The target is a universal stress protein from Deinococci: MYKRILLPTDGSPCSEKALRQGLELAKTLGAQATVLYVIEDPTAHLPLLPEGVPYEVQLYEDLRRSADAALARAKEIADEVGVPVRTEQLEGLPVPAIVEAAKAYDLVVMGTHGRTGMEKLLLGSVTDGVLHRTHTPVLVVRCA

The starting design is an 84-residue minibinder: SKSFILLIKGDSKEAFENARDFLISLGDKFPNADELTDDNYELMMDPDFDSEKLAELQEKYPNPEIGVVKDESGEKYFALEFEL

Predicted complex (target, then binder):
């Protein structure tokens, strides 16, 4: 087995549909599958709230719980498909993080909202950003 | 039905080589993967993109369905649509 597939997810129904299809593909290929969640930590600071607690710490914990839930669902989907997966979390901006991670992979599988013919693709902003900046092939899955 | 769209950045030989290897790994579904990707890389590198040449390749390679698409920034991608 020498193919490595990156499966970015944000926990949305669209990304979960793409994830399921990507895991079925990984099973067909006997490929290694890695599910990646990027925690986008807002940099807003609230140190001047008159009686506030450290909102940054609580917000980060909520973001971490969302990432854990999304990756747990990814493992459930992998179990249903019958393929092992690795999971990873990164902190940062989704597009740069995925582009950097993709350098170690042969394929990235991401969702799209469909195709309006061969003239223009209806991509999400993250999928579009990754496509512009990576040399790794991007396989898109329709969410519809 | 569910289908996959493989998007290949049109100015990246590395991306085409990786896509070729992927198509070969799908087995007998795409027996002409080498020729298909070579022909389309040459088309994508042509500064005077020719819609007649694309139509000839689409007739030569009816599966996967092939095309050339542009995003909002004008970046060109070779597109392969297929099902497993």
């Amino acid at each position: 087995m020498y193919k490595r597939i990156l499966l970015p997810t944000d926990g949305s129904p669209c990304s979960e549909k793409a994830l399921r299809q990507g895991l079925e593909l990984a099973k067909t290929l006997g490929a290694q599958a890695t599910v990646l969640y990027v925690i986008e930590d807002p940099t807003a600071h609230l140190p001047l709230l008159p009686e506030g607690v450290p909102y940054e710490v609580q917000l980060y914990e909520d973001l971490r719980r969302s990432a854990d839930a999304a990756l747990a669902r990814a493992k459930e989907i992998a179990d249903e498909v019958g393929v092992p997966v690795r999971t990873e979390q990164l902190e940062g901006l989704p597009v740069p993080a995925i582009v950097e991670a993709a350098k170690a992979y042969d394929l990235v599988v991401m969702g799209t909202h469909g195709r309006t013919g061969m003239e223009k693709l209806l991509l999400g902003s993250v999928t579009d950003g990754v496509l512009h900046r990576t040399h790794t092939p991007v396989l898109v899955v329709r969410c519809a | 039905s569910k289908s996959f769209i493989l998007l290949i950045k049109g100015d990246s030989k590395e991306a085409f080589e990786n896509a070729r290897d992927f198509l070969i790994s799908l087995g007998d579904k795409f027996p002409n993967a080498d020729e298909l990707t070579d022909d389309n890389y040459e088309l994508m590198m042509d500064p005077d993109f020719d819609s007649e040449k694309l139509a000839e390749l689409q007739e030569k390679y009816p599966n996967p369905e092939i095309g050339v698409v542009k995003d909002e920034s004008g970046e060109k991608y070779f597109a392969l649509e297929f099902e497993l």

The binder's first strand pairs with the target strand running from Val138 to Arg142. Around it, the target offers hydrophobic side chains, including Leu25, Met118 and Leu131, and polar ones, including Asp128, His132 and His135. All structures and binding changes here are computed predictions, not measurements. Each variant edits the baseline, the best binder so far.

## Variant 1

Q: Binder Lys2, on the first strand, only grazes target Gln21. Is Lys2 to Arg expected to keep, gain or lose binding?

A: It is expected to gain binding, and becomes the baseline. Arginine keeps the positive charge and also just brushes Gln21, so the contacts do not explain the gain.

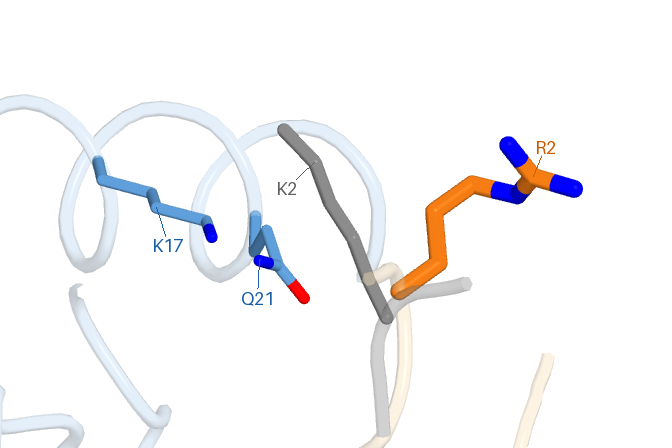
Lys2 to Arg near target Lys17 and Gln21, with the old side chain gray, the new one orange and target residues blue. Dashes in these pictures mark polar contacts in a single prediction; the text counts only contacts that most of the models share.

## Variant 2

Q: Phe22, on the binder's first helix, rests against target Tyr2, Leu107 and Leu139. Does predicted binding survive Phe22 to Ile intact?

A: No, it weakens. Isoleucine touches target Tyr2 and Pro137 but neither leucine. The shorter, branched side chain probably cannot span this hydrophobic patch as the ring does.

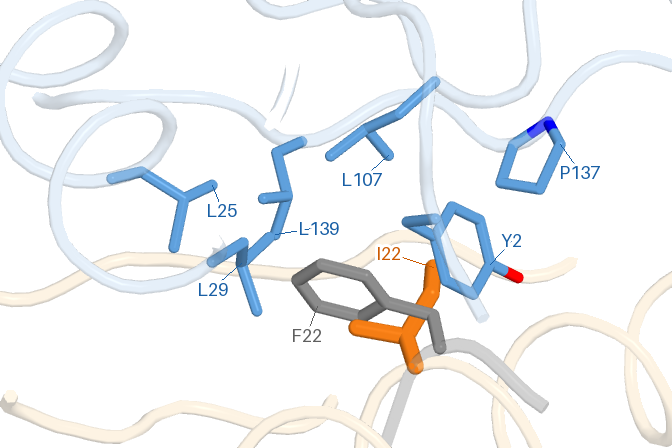
Phe22 to Ile among target Tyr2, Leu107, Pro137 and Leu139.

## Variant 3

Q: Binder Glu65 lies against target Met118, and binder Glu75 against target His132. With Glu65 to Phe and Glu75 to His, would the modelled complex be more or less stable?

A: Less stable. Both new residues keep the same partners, so the contacts offer no clear cause, and neither edit can be singled out.

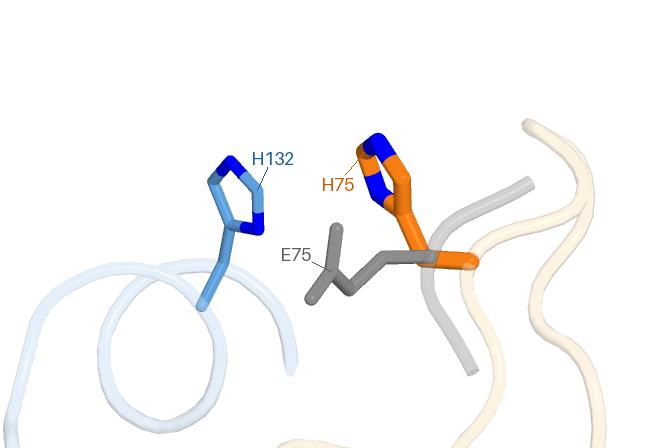
Glu75 to His beside target His132.

## Variant 4

Q: Binder Leu6 contacts target Pro137 and Leu139, while binder Leu26 meets target Leu29. Could Leu6 to Phe with Leu26 to Arg cost the binder some predicted grip?

A: Yes, the grip loosens. Phe6 trades Pro137 for target Tyr2, Arg26 merely skims target Thr28, and binder Phe22 leaves target Leu107. Either added bulk or added charge may disturb this hydrophobic cluster.

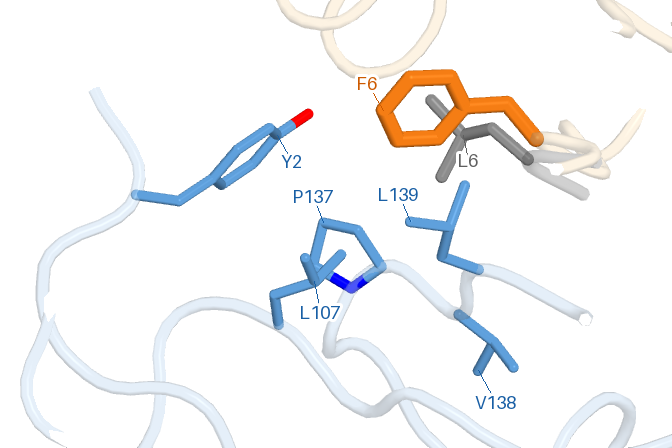
Leu6 to Phe with target Tyr2, Pro137 and Leu139.

## Variant 5

Q: Ala79, on the binder's third strand, touches target Met118. Would you estimate that Ala79 to Ile improves, impairs or maintains predicted binding?

A: It is predicted to impair binding. Isoleucine still meets Met118, but binder Val69 loses that contact and binder Leu84 leaves target Leu25. The larger side chain may crowd a spot that alanine already fills.

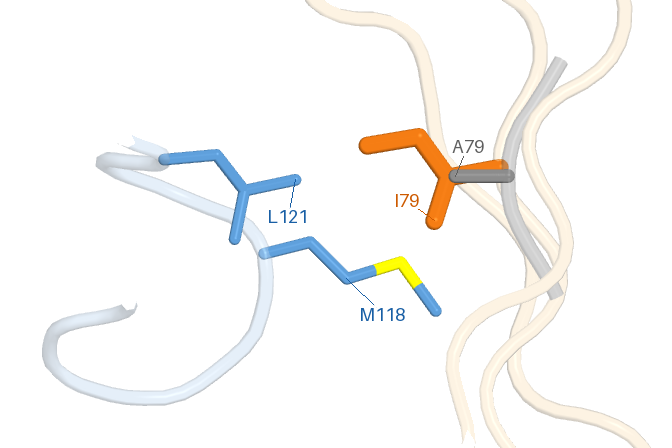
Ala79 to Ile beside target Met118 and Leu121.

## Variant 6

Q: Binder Phe4 nestles among target Gln21, Leu25, Leu139 and Val141, and binder Leu6 covers target Pro137 and Leu139. Is predicted binding enhanced by Phe4 to Met with Leu6 to Ala?

A: No, it is greatly diminished. Met4 misses Leu25, Ala6 hardly reaches the target, and binder Asn18 comes off Pro137. Together the edits probably leave the hydrophobic center of the interface underfilled.

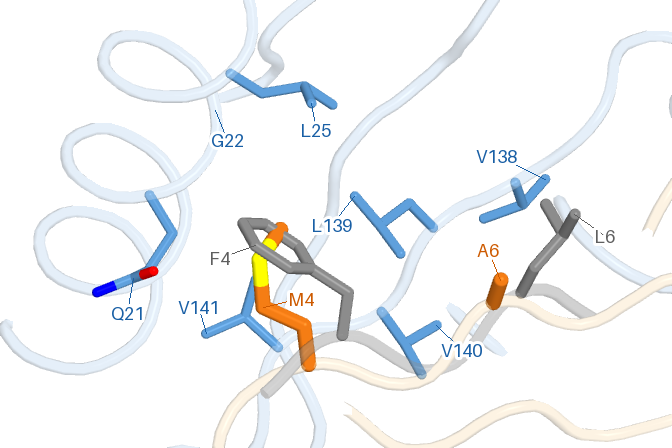
Phe4 to Met and Leu6 to Ala near target Gln21, Leu25, Leu139 and Val141.

## Variant 7

Q: Binder Ser1 has no lasting contact with the target. Should we expect Ser1 to Gly to keep, gain or lose binding?

A: It is expected to keep it, and the baseline stays. Glycine finds no steady partner either, so this chain end seems to matter little.

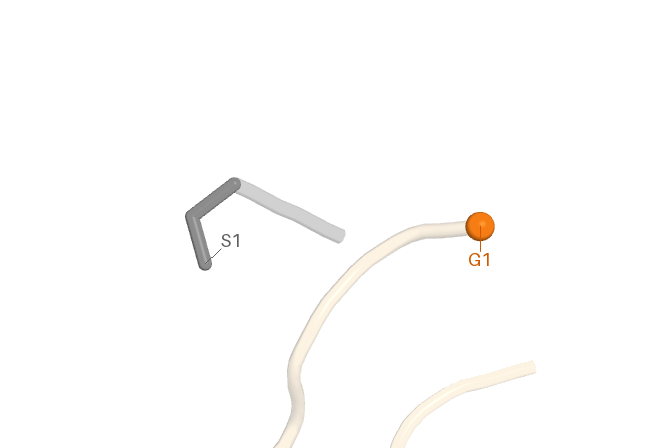
Ser1 to Gly, with the old binder laid onto the new pose and no target residue close enough to draw.

## Variant 8

Q: Asp71, on the binder's second strand, sits against target Asp128, another negative residue. Does modelled binding survive Asp71 to Ser intact?

A: Yes, and it improves, making this the baseline. Ser71 hydrogen-bonds to Asp128, binder Ser73 and Tyr77 also form hydrogen bonds with that residue, and binder Val69 reaches target Leu123. Replacing a repelling charge with a small hydroxyl probably lets this region settle against the target.

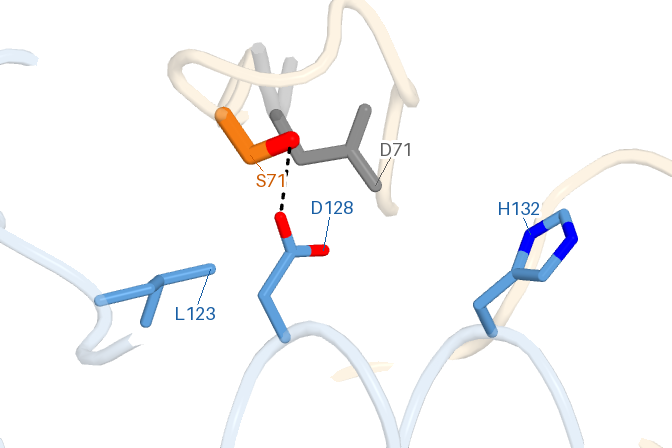
Asp71 to Ser with target Leu123, Asp128 and His132.

## Variant 9

Q: In the current baseline, binder Arg2 forms a salt bridge with target Glu24, and binder Lys9 leans on target His132 and hydrogen-bonds to its backbone. Would Arg2 to Asn with Lys9 to Arg make the predicted complex more or less stable?

A: More stable, and both edits carry forward. Asn2 hydrogen-bonds to Glu24 and touches target Gln21, while Arg9 keeps lysine's contacts. Binder Ser12 gains a hydrogen bond to target His135, and binder Tyr77 meets His132. The salt bridge appears dispensable, though the credit cannot be divided.

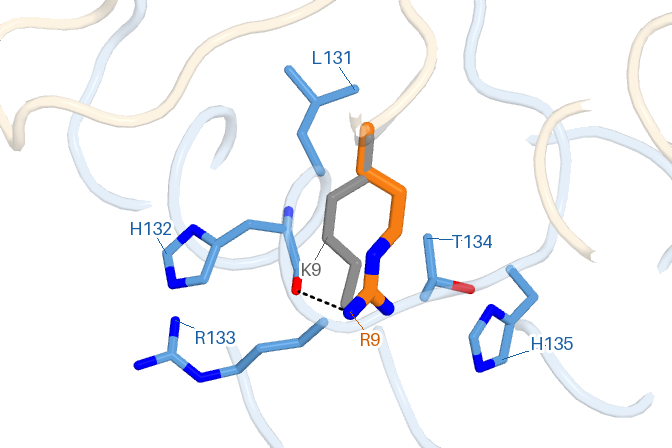
Lys9 to Arg beside the target stretch from Leu131 to His135.

## Variant 10

Q: Binder Ala19 is at the fringe of target Pro137, and binder Val69 contacts target Met118 and Leu121. Could Ala19 to Pro with Val69 to Ile loosen the predicted grip?

A: Yes, sharply. Both positions keep their partners, but the new Ser12 and Tyr77 contacts from the previous variant vanish. Proline lacks the backbone NH that a helix needs and may distort the binder's first helix, although crowding by isoleucine remains possible.

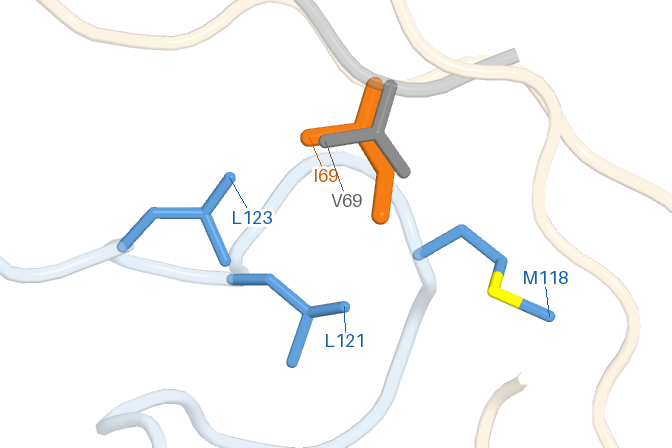
Val69 to Ile with target Met118, Leu121 and Leu123.

## Variant 11

Q: Binder Glu72 brushes target Leu122, and binder Glu75 rests on target His132. Is Glu72 to Lys with Glu75 to Asn predicted to improve, impair or maintain binding?

A: It is predicted to improve binding, and becomes the baseline. Lys72 has no steady partner, while Asn75 keeps His132 and hydrogen-bonds to target Asp128. Binder Glu14 and Ala15 also engage target His135, replacing the bond from binder Ser12. Both the new bonds and the removal of negative charge near Asp128 may help.

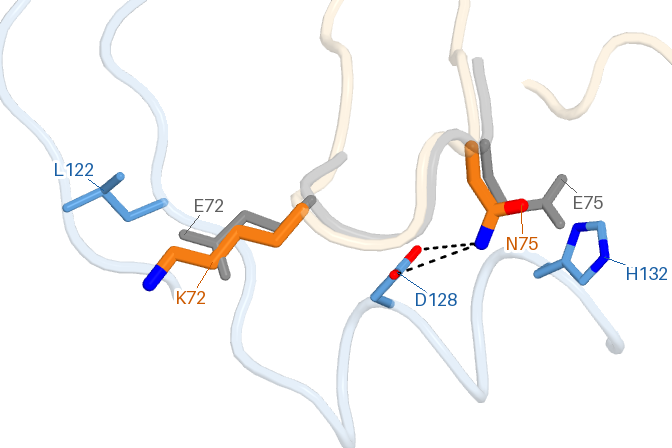
Glu75 to Asn and Glu72 to Lys near target Leu122, Asp128 and His132.

## Variant 12

Q: Ala15, in the binder's first helix, sits against target His135. Does Ala15 to Gly enhance computed binding?

A: No, it diminishes it. Glycine scarcely meets His135, and hydrogen bonds disappear from binder Glu14 to His135 and from binder Arg9 to the target Thr134 backbone. Alanine's methyl probably supplies a contact while also steadying the helix.

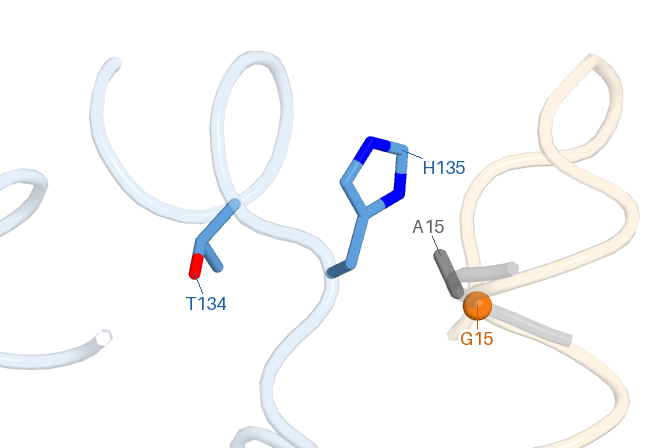
Ala15 to Gly beside target Thr134 and His135.

## Variant 13

Q: Binder Ser3 hydrogen-bonds through its backbone to target Gln21, and binder Tyr61 has no regular target partner. Is Ser3 to Glu with Tyr61 to Leu expected to keep, gain or lose binding?

A: It is expected to keep it, so the baseline stands. Glu3 makes the same backbone bond and Leu61 stays clear of the target. Some contacts shift elsewhere, but neither side chain seems central.

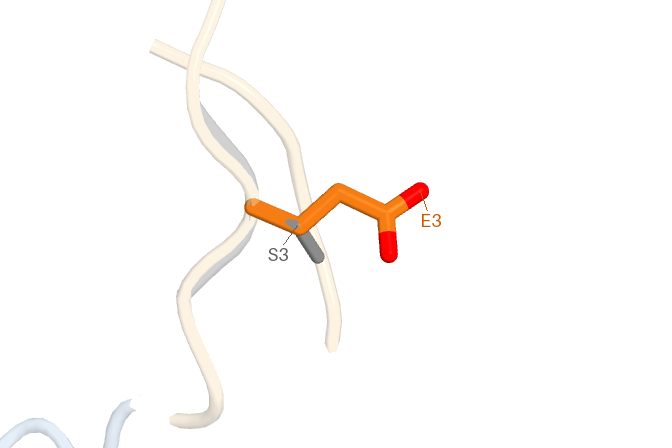
Ser3 to Glu, with no target residue near enough to draw.

## Variant 14

Q: Binder Ser25 touches target Tyr2, and binder Ser71 hydrogen-bonds to target Asp128. Does predicted binding come through Ser25 to Asn with Ser71 to Glu intact?

A: No, it weakens. Asn25 adds a hydrogen bond to the target Met1 backbone, but Glu71 returns a negative charge to Asp128's side and displaces binder Val69 as a contact for target Leu123. Repulsion is the likelier cause, given variant 8, though the edits are not separated.

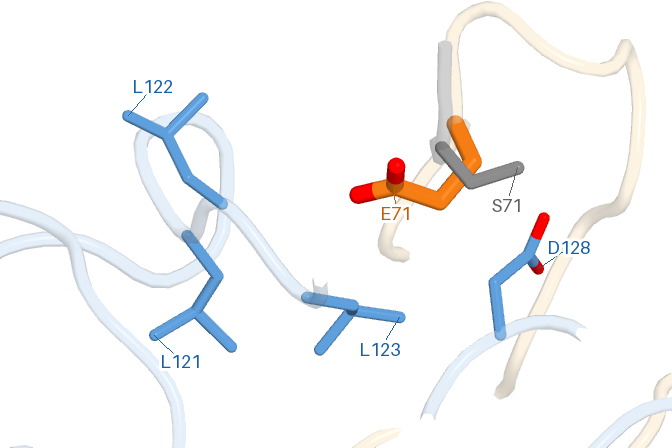
Ser71 to Glu near target Leu121, Leu123 and Asp128.

## Variant 15

Q: Binder Asn75 hydrogen-bonds to target Asp128 and lies along target His132. With Asn75 to Asp, would the modelled complex be more or less stable?

A: Less stable. Asp75 hydrogen-bonds to His132, but now faces Asp128 with a like charge. The two side chains are nearly the same shape, which points to the swap of a hydrogen-bond donor for an acid as the cause.

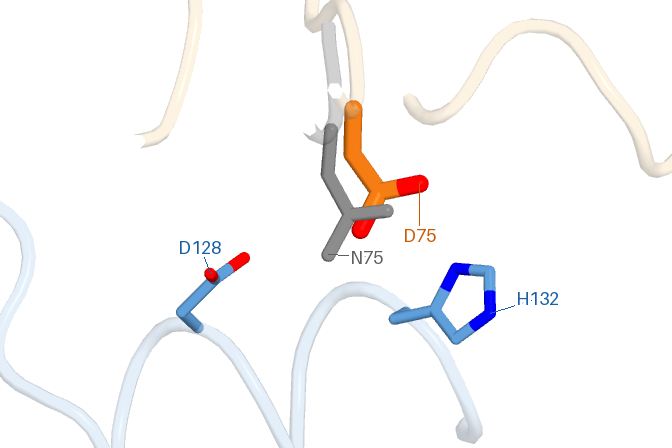
Asn75 to Asp with target Asp128 and His132.

## Variant 16

Q: Binder Leu7 fits against target Leu123, Leu131 and Val140, and its backbone pairs with target Val138. Could Leu7 to Lys cost some predicted grip?

A: Yes, a great deal. Lys7 retains the backbone pairing, Leu131 and Val140, but loses Leu123, and binder Val69 leaves target Leu121. Placing a charge among hydrophobic side chains probably costs much of its hydration with little in return.

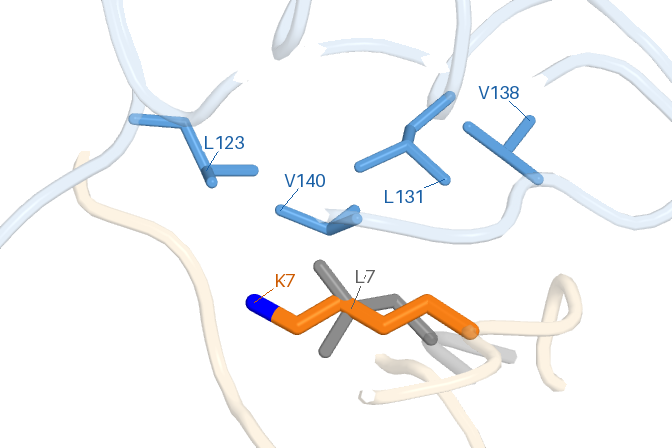
Leu7 to Lys among target Leu123, Leu131, Val138 and Val140.

## Variant 17

Q: Binder Phe82 makes glancing contact with target Leu139. Would you expect Phe82 to Tyr to improve, impair or maintain binding?

A: It is expected to impair binding. Tyr82 holds no steady target contact. The added hydroxyl may suit these surroundings poorly, but so small a contact change explains little.

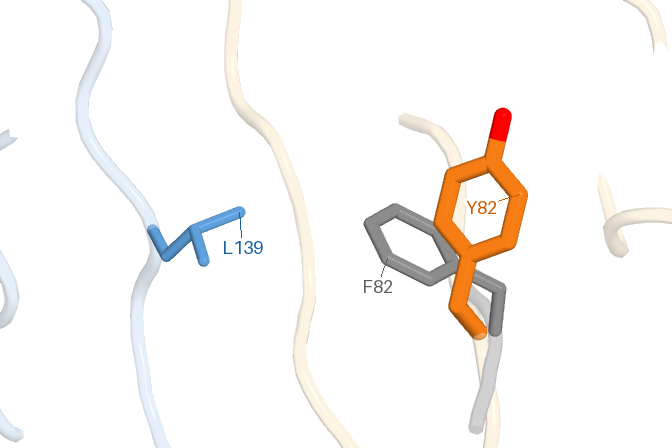
Phe82 to Tyr near target Leu139.

## What the target wants

The best design is variant 11, whose predicted interface is confident and far better than the starting one. It carries Lys2 to Asn (by way of Arg), Lys9 to Arg, Asp71 to Ser, Glu72 to Lys and Glu75 to Asn.

Its sequence is: SNSFILLIRGDSKEAFENARDFLISLGDKFPNADELTDDNYELMMDPDFDSEKLAELQEKYPNPEIGVVKSKSGNKYFALEFEL

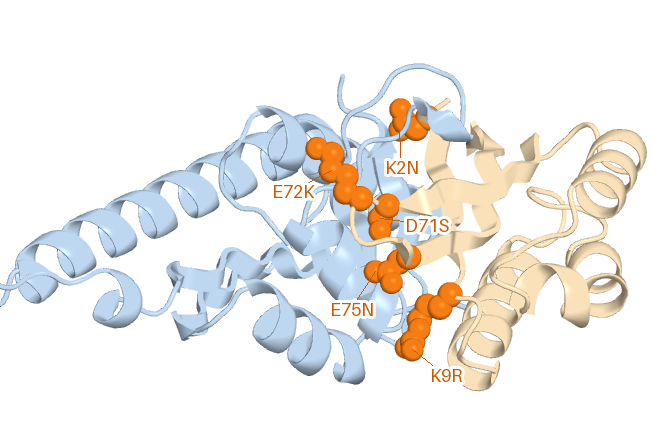
The final complex, with the target pale blue, the binder pale orange and side chains that differ from the start as orange spheres.

The predictions favor a binder strand that pairs through Ile5 and Leu7 with target Val140 and Val138, supported by well-fitted hydrophobic side chains. These include Phe4 and Leu6 over target Leu139, Leu7 against target Leu123 and Leu131, and the Phe22 ring reaching target Leu107. They also favor keeping binder Phe82, and small alanines at binder positions 15 and 79, beside target His135 and Met118.

Around target Asp128, they favor neutral hydrogen-bond donors such as binder Ser71, Ser73, Asn75 and Tyr77, with binder Arg9 bonding to the backbone of target His132 and Thr134. Binder positions 1, 3 and 61 appear tolerant of the edits tried.

The predictions argue against acids at binder positions 71 and 75, lysine at 7, shrinking the central hydrophobic residues or enlarging Ala79, and probably against glycine or proline in the helix beside target His135 and Pro137.